# Side-chain preferences of a nanobody against a glutaredoxin domain

The target was a glutaredoxin domain-containing protein from Micrococcales.

Target sequence: MTAPVPVTVYSKPSCVQCTATKRHLDRKHITYEEDDATTDGNLAAILSLGHKAAPVVVIAPDGPGSELSWAEYRPDLIDALAENRIDDIRNALDRKAT

Starting nanobody, numbered sequentially along the chain: QVQLVESGGGLVQAGDSLTLSCAASGRTFIIRIMGWFRQHPGKEREFVASISWSGGSTYYADSVKGRFTISRDDVKNMVYLQMNSLKPEDTAVYYCAAKLGDNIKNVYVGYPYWGQGTQVTVSS

Backbone model:
């Protein structure tokens, strides 16, 4: 019935916030794809989303073309995602986007 | 920024073939993967096929394998979708999209650039 929201985490080795993000997602039983934040293509993708460094979490709550994303370890957003509170995530990201 | 323009849609009969084209312009050097998606009435966009910008790797949705072929012309910055053995279920608006990330199998995220779409209608 309820399809899980697709989640991708761009991460790198020796990254404390990346570890915290992945552990929090695991704790909330959120399935995610992990991609390497250090490749040229993935770094360009991160920069095009308006972020500077790993970790970057990208979700697609309404399928392709519906992406929302954030950088850094954001336990508030991971908790909201686990509870399917997508509008709370949108509102939080809009305030940060100027 | 990257601009994408689709063309080649139309009305065809079941069993016919049709080729869609997507022209990329602007900062095309940032593109890593090109994809085709489609949207049936009242549904979310769904993945159809993708190709690496170098042309070395392709990936297809199960529903189109063996019937559709994605290809790229690196001189013209064009991507094509050859659609053979068309069925009424293939009726949709088809979108070209450009992916900046490297993971061709991650079909849901990493596509920030989209065309406006081209209608394909397959009659019985």
């Amino acid at each position: 019935m309820t399809a899980p929201v697709p989640v991708t985490v761009y991460s790198k080795p020796s990254c404390v916030q990346c570890t915290a993000t992945k552990r929090h997602l695991d704790r909330k039983h959120i399935t995610y794809e992990e991609d390497d934040a250090t490749t040229d293509g993935n770094l360009a993708a991160i920069l095009s989303l308006g972020h500077k460094a790993a970790p970057v979490v990208v979700i697609a709550p309404d399928g392709p073309g519906s992406e929302l994303s954030w950088a850094e370890y954001r336990p508030d957003l991971i908790d909201a995602l686990a509870e399917n509170r997508i509008d709370d995530i949108r509102n939080a990201l809009d305030r940060k986007a100027t | 920024q990257v601009q994408l323009v689709e063309s080649g849609g139309g009305l065809v009969q079941a069993g016919d073939s049709l080729t869609l084209s997507c022209a990329a312009s602007g900062r095309t050097f940032i593109i890593r993967i090109m994809g085709w998606f489609r949207q049936h009435p009242g549904k979310e966009r769904e993945f159809v096929a993708s190709i690496s910008w170098s042309g070395g790797s392709t990936y297809y949705a199960d529903s189109v394998k063996g019937r559709f072929t994605i290809s790229r012309d690196d001189v013209k910055n064009m991507v094509y979708l050859q659609m053979n053995s068309l069925k009424p279920e293939d009726t949709a608006v088809y979108y070209c999209a450009a992916k900046l990330g490297d993971n061709i199998k991650n079909v849901y995220v990493g596509y920030p650039y989209w065309g406006q779409g081209t209608q394909v209608t397959v009659s019985s």

All structures and binding effects described here came from computation rather than experiment.

## CDR3 and its neighbouring loops

Round 1 made two substitutions in the binder's CDR3, N106A and Y108I. N106 had hydrogen-bonded to target strand residue T8, and Y108 had rested against the target's P6 and P64. The resulting binder was predicted to bind less avidly than the starting design, which remained the running best. No reliable pose emerged. Alanine cannot form the side-chain hydrogen bond and isoleucine lacks a flat ring to lay against prolines, so either loss could have mattered.

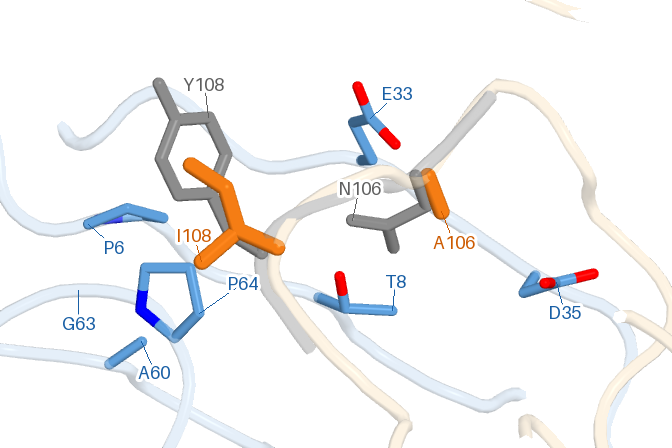
Y108I and N106A near target P6, T8 and P64, with old side chains in gray, new ones in orange and target residues in blue. These views use one predicted model apiece and draw its polar contacts as dashes; only those that persist from model to model count as bonds in the text.

Round 2 combined M34T in CDR1, G55D in CDR2 and V109L in CDR3. Only V109 had made steady contact, with target T8, V58 and E67. In the prediction, this combination was a setback, and its placement was uncertain. Leucine branches further from the backbone than valine and may have fitted the strands poorly, although the other substitutions could have disturbed the binder itself.

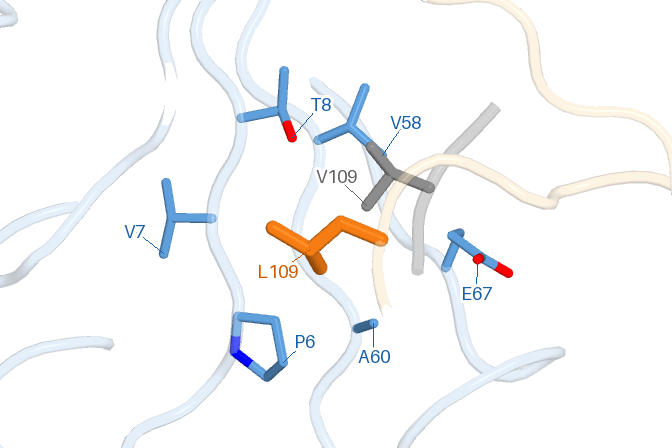
V109L beside target T8, V58 and E67.

Round 3 paired L100N with N106V. Binder L100 had leaned on A45 of the target's helix, while N106 supplied the hydrogen bond to target T8. By the model's reckoning, the variant was a weaker binder than the running best. Its pose was unresolved, but each swap plausibly mismatched its partner, putting an amide against a methyl group and a hydrocarbon against a hydroxyl.

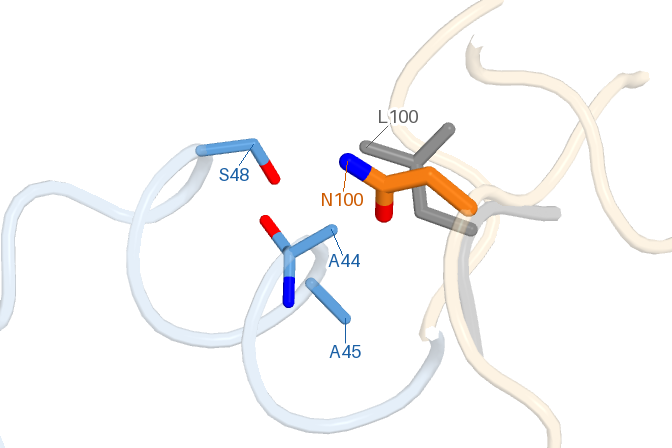
L100N near target A44, A45 and S48, with the variant laid onto the earlier design's pose.

Round 4 introduced R32S in CDR1 and L100Y, replacing residues that had touched the target's helix at G41 and A45, respectively. For this variant, the interface was predicted to bind worse, and no dependable arrangement was found. Serine may have been too short to reach the helix, or tyrosine too bulky to sit against it.

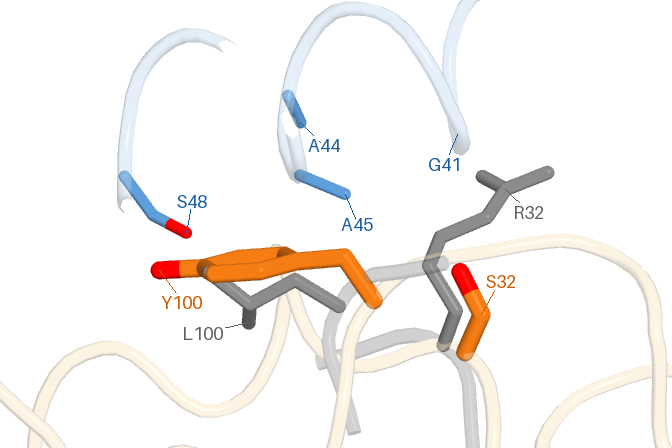
L100Y and R32S beside target G41, A44 and A45.

Round 5 tested G101V and N106K. Binder G101 had only grazed target G41, N42 and A45, and N106 had bonded to target T8. This binder was expected to bind far less avidly than the running best and could not be placed with confidence. Valine may have crowded the helix or restricted the loop, while lysine is a long, flexible substitute for a short amide.

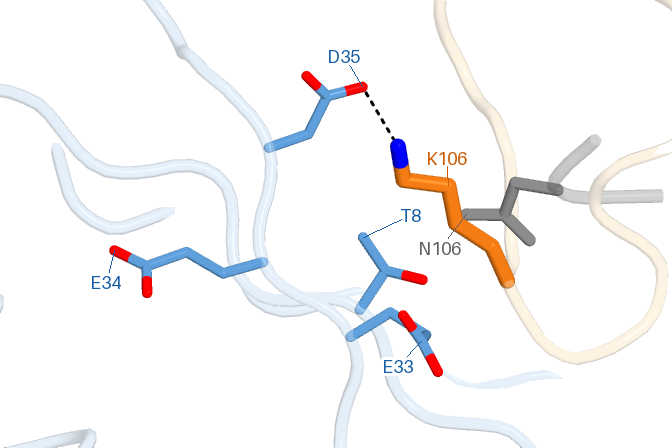
N106K near target T8, E33 and D35.

Round 6 brought together R32Y and Y108H, at binder positions that had contacted target G41 and the P6 and P64 pair, respectively. The computed result was a large setback, without a settled pose. Histidine is smaller and more polar than tyrosine and may have covered the prolines poorly, but the loss of the arginine could equally have been responsible.

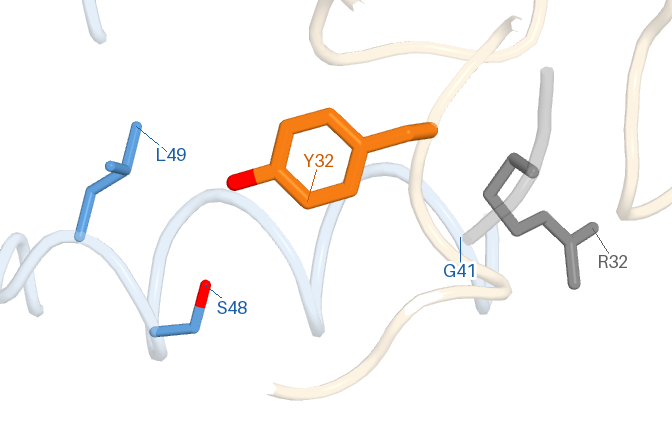
R32Y with target G41, S48 and L49.

Round 7 applied L100P and G110L. Binder L100 had touched target A45, and the backbone of G110 had hydrogen-bonded to target E67. The model judged the variant a weaker binder than the running best and gave it no trustworthy position. Both substitutions restrict the backbone and might have reshaped CDR3.

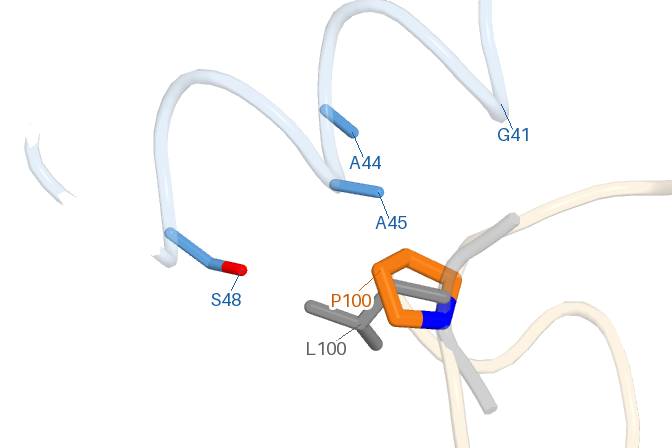
L100P near target A44, A45 and S48, with the variant laid onto the earlier design's pose.

## Contacts with the target's strands and helix

Round 8 combined I30S in CDR1 with V109I. Binder I30 had no persistent contact, whereas V109 had sat against target T8, V58 and E67. The interface was predicted to bind better, and the variant became the running best. S30 also stayed clear of the target. I109 retained target T8 and V58 and left E67, reaching P6, V7, I59 and A60 as well. Unlike the leucine of round 2, isoleucine keeps valine's branch at the beta carbon, which may have suited the strands, although a contribution from I30S could not be excluded.

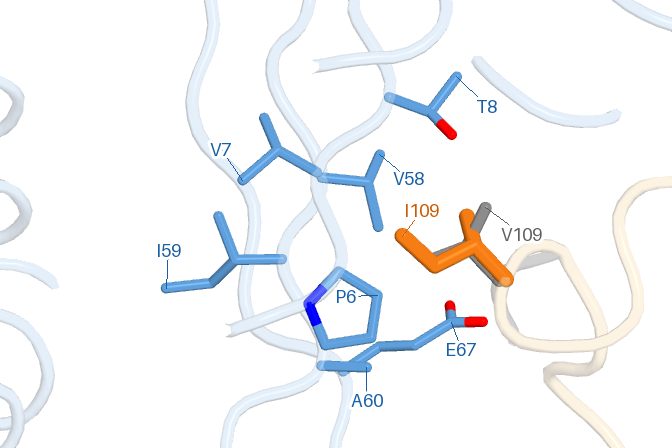
V109I among target P6, V7, T8, V58, I59 and A60.

Round 9 added F29S in CDR1, together with L100V and P112F in CDR3. Binder L100 had contacted target A45, while F29 and P112 had no lasting partner. The new binder was predicted to bind far more avidly than the running best and replaced it, with all its substitutions carried forward. V100 met target A44 as well as A45, F112 lay across A45, S48 and L49, and S29 made no steady contact. Binder I109 gained target Y10 while giving up P6, V7 and I59. Better nonpolar coverage of the helix was the likely explanation, though no single substitution was isolated.

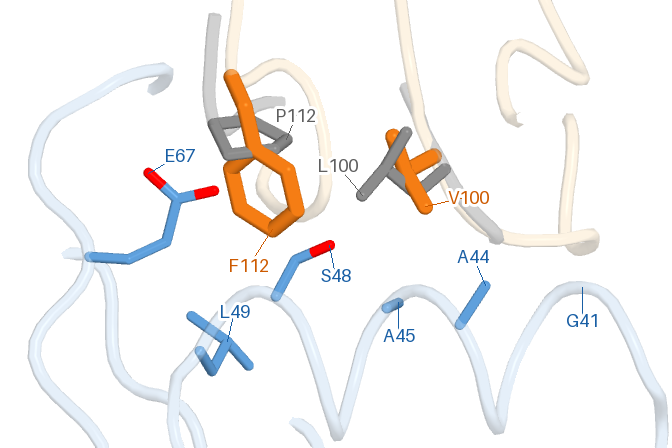
L100V and P112F beside target A44, A45, S48 and L49.

Round 10 tried V100T and G101S. Binder V100 had covered target A44 and A45, and G101 had brushed G41, N42 and A45. The change was computed to be roughly neutral and was not kept. In a shifted pose, T100 touched target G41 and hydrogen-bonded to N42, while S101 bonded to target D35. Binder N106 gained a bond to target E33, and I109 regained target P6 and V7. However, binder R32 left target G41, and binder D102 lost its bonds to target T39 and the G41 backbone. The gains and losses apparently cancelled.

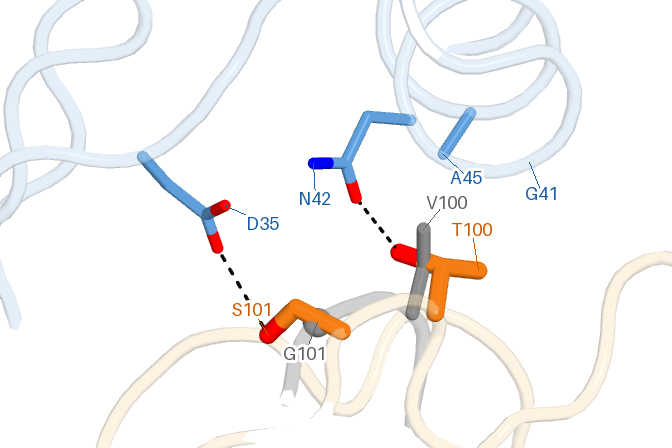
V100T and G101S near target D35, G41 and N42, with the old binder laid onto the new pose.

Round 11 introduced V100A and V107A. Binder V100 had rested on target A44 and A45, while V107 had scarcely reached target P64. By the model's reckoning, this was a far weaker binder than the running best, with no well-defined pose. Alanine may have left the helix poorly covered, and trimming position 107 may also have loosened the loop.

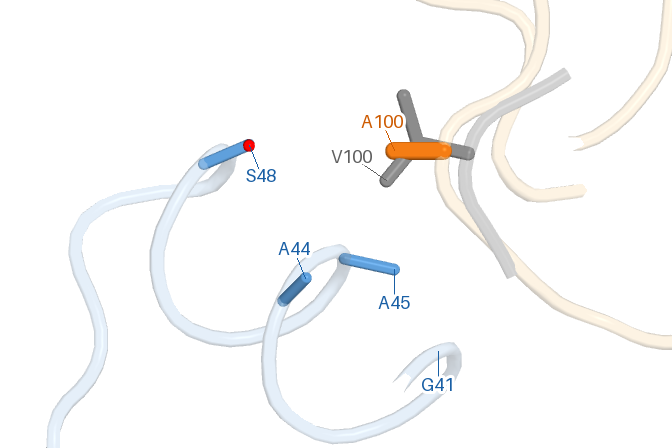
V100A facing target A44 and A45.

Round 12 combined R32K, I109D and F112M. Binder R32 had touched target G41, I109 had contacted T8, Y10, V58 and E67, and F112 had covered A45, S48 and L49. The interface was predicted to bind far worse, and its geometry was uncertain. Aspartate was a natural suspect, since it would place a negative charge beside nonpolar V58 and acidic E67 of the target. The loss of the phenyl ring or the arginine may have added to the cost.

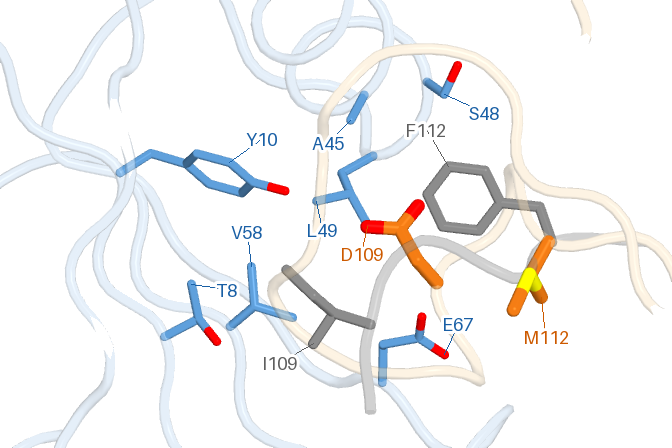
I109D and F112M near target Y10, L49, V58 and E67, with the variant laid onto the earlier design's pose.

Round 13 tested R32K with G101S and V107P. Binder R32 had lain against target G41, whereas G101 and V107 had only skimmed the target's helix and P64, respectively. This binder was expected to bind far less avidly than the running best. No credible pose was obtained, and the earlier contacts did not explain so large a loss. G101S had been tolerated in round 10, though only alongside V100T.

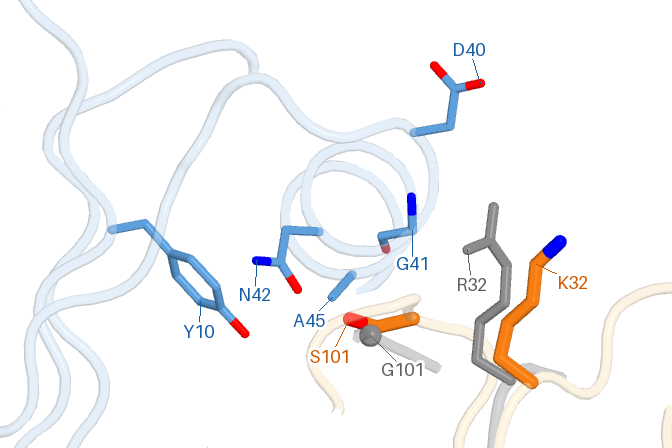
G101S and R32K near target G41, N42 and A45, with the variant laid onto the earlier design's pose.

## CDR3 from the start of the helix to the loop around P64

Round 14 paired D102S with Y108E. Binder D102 had rested on target G41 and hydrogen-bonded to T39 and the backbones of G41 and N42, while Y108 had contacted target P6 and P64. The predicted outcome was a large setback. The pose moved, with S102 bonding to target D35 instead and E108 retaining only target P6. Binder I109 reached target P6, V7 and I59, but binder R32, E44 and V100 lost contact with target G41, D62 and A44, respectively. A carboxylate suits the exposed backbone amides at the start of a helix, so serine probably removed an anchor, while glutamate was a poor partner for prolines.

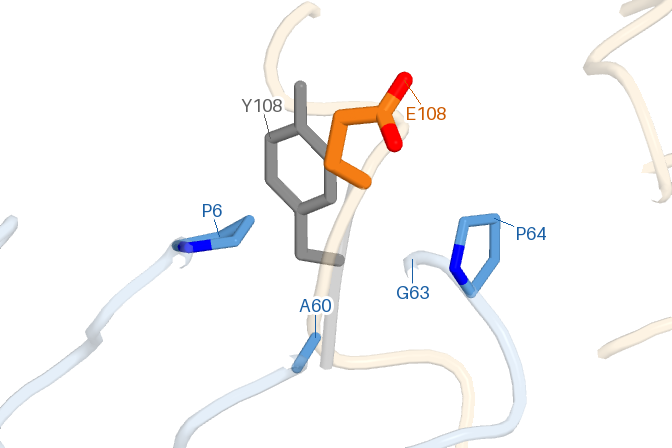
Y108E beside target P6, A60, G63 and P64.

Round 15 made G101K and F112Y. Binder G101 had lightly touched target G41, N42 and A45, and F112 had lain on A45, S48 and L49. The model rated the variant a far weaker binder than the running best and could not locate it reliably. Lysine may have lacked room beside the helix, or the added hydroxyl may have been buried without a partner.

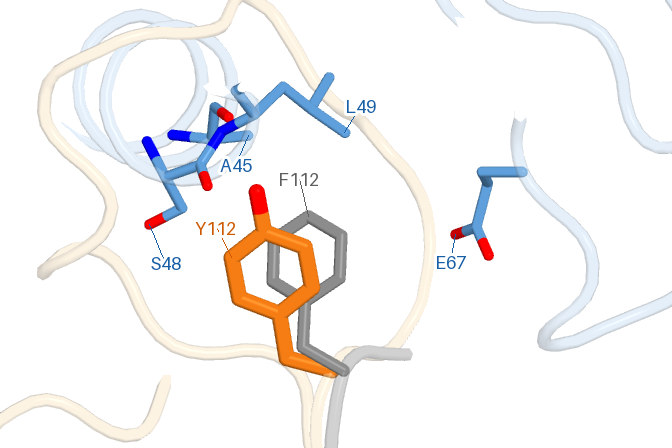
F112Y near target A45, S48 and L49, with the variant laid onto the earlier design's pose.

Round 16 replaced consecutive residues through I109W, G110Y and Y111N. Binder I109 had contacted target T8, Y10, V58 and E67, G110 had bonded to E67 through its backbone, and Y111 had grazed G65 and E67. The modelled interface bound far worse and had no convincing pose. Adjacent large rings probably overfilled the space previously taken by isoleucine and glycine.

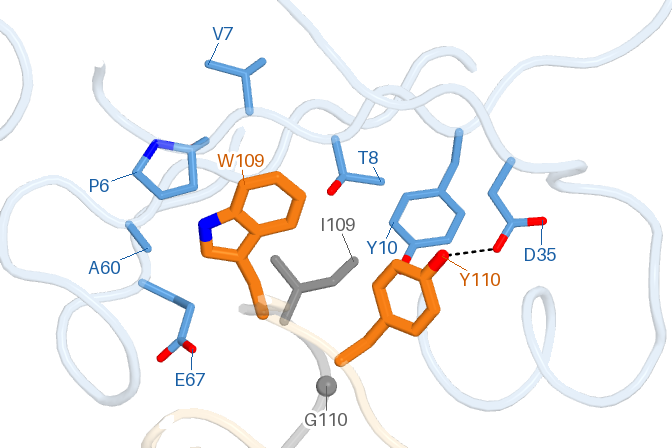
I109W and G110Y near target T8, Y10 and E67.

Round 17 combined G101E, D102S and V107W. Binder D102 had bonded to target T39, G41 and N42, while G101 and V107 had made only glancing contact with the helix and P64. This binder was predicted to bind far less avidly than the running best, and its placement was unresolved. As in round 14, losing the aspartate was a plausible cause. A neighbouring glutamate evidently did not compensate, and tryptophan may have added crowding.

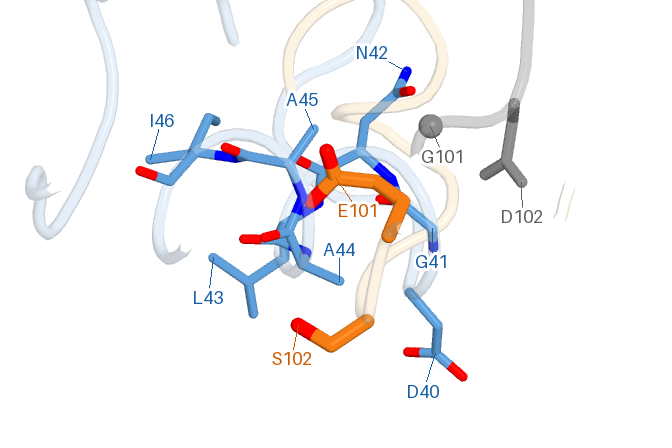
D102S and G101E near target D40, G41 and N42, with the variant laid onto the earlier design's pose.

Round 18 introduced I109N and Y111F. Binder I109 had sat against target T8, Y10, V58 and E67, and Y111 had just reached G65 and E67. In the calculation, the pair was a large setback and yielded no secure pose. Because Y111F removed only a hydroxyl from a marginal contact, the likelier cause was asparagine, which lacks both a beta branch and a methyl group to offer target V58.

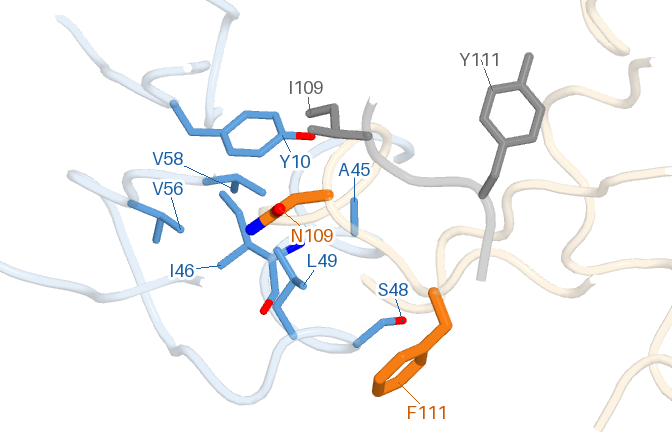
I109N and Y111F near target Y10, L49 and V58, with the variant laid onto the earlier design's pose.

Round 19 paired V107P with I109T. Binder V107 had brushed target P64, and I109 had contacted T8, Y10, V58 and E67. By the model's reckoning, the variant was a far stronger binder than the running best, and both substitutions were kept. T109 stayed against target T8, Y10 and V58 and added a hydrogen bond to Y10, while P107 only skimmed P64 and E67. Binder Y108 extended to target A60 and G63, and framework R45 met target P64, although binder G110 lost its bond to target E67. Threonine probably preserved the beta-branched fit while supplying a useful hydroxyl. Proline may have stiffened the loop, but it had also appeared in the round 13 setback, and its contribution remained unclear.

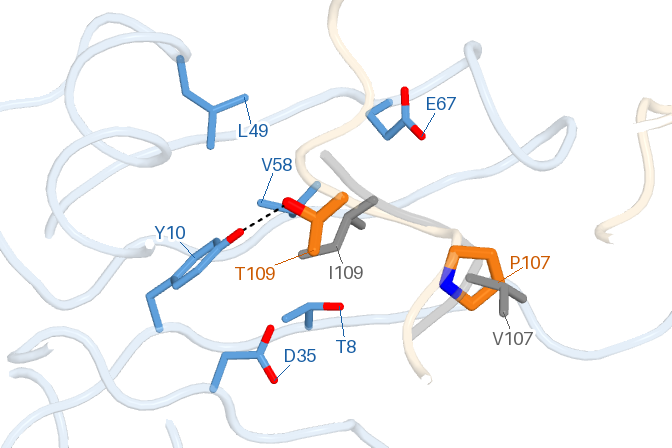
I109T and V107P near target T8, Y10, V58 and E67.

## The interface as a whole

The round 19 design was the best overall, carrying F29S, I30S, L100V, V107P, I109T and P112F. It was predicted to bind far better than the starting nanobody, with a confidently modelled interface.

Final sequence: QVQLVESGGGLVQAGDSLTLSCAASGRTSSIRIMGWFRQHPGKEREFVASISWSGGSTYYADSVKGRFTISRDDVKNMVYLQMNSLKPEDTAVYYCAAKVGDNIKNPYTGYFYWGQGTQVTVSS

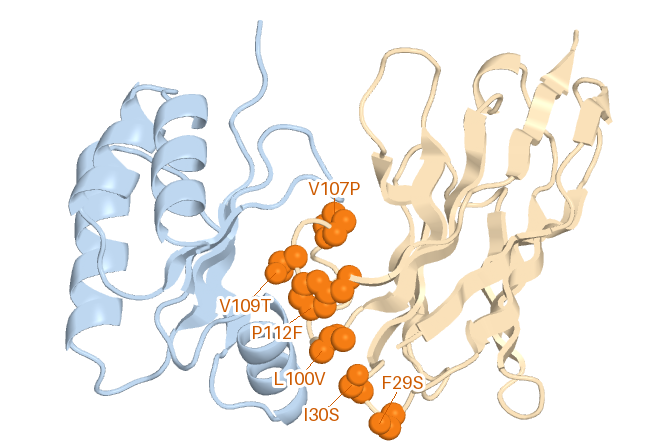
The final complex, with the target in pale blue, the binder in pale orange and side chains that differ from the start as orange spheres.

The predictions favored an interface carried mainly by CDR3, although every substitution was tested in combination and individual preferences were therefore inferred. Against target T8, Y10 and V58, binder position 109 did best with a beta-branched residue, particularly threonine, which could also bond to Y10. Along the target's helix, the favored arrangement was a compact valine at binder position 100 and phenylalanine at 112, together covering A44, A45, S48 and L49. Aspartate at binder position 102 held the start of that helix, with binder R32 alongside.

The favored designs also kept the amides of binder N103 and N106 for target D35 and T8, and the ring of binder Y108 for target P6 and P64. Framework F37, R45 and W114 gathered around target P64. Framework E44 lay near the like-charged target D62, but neither these framework residues nor N103 were varied.

The predictions argued against leucine, tryptophan, aspartate or asparagine at binder position 109, and against anything larger than serine at 101 or a bulky residue at 110. At position 100, they disfavored alanine, asparagine, proline and tyrosine. Every variant that gave up the binder's R32, D102, N106, Y108 or F112 was also predicted to bind less well.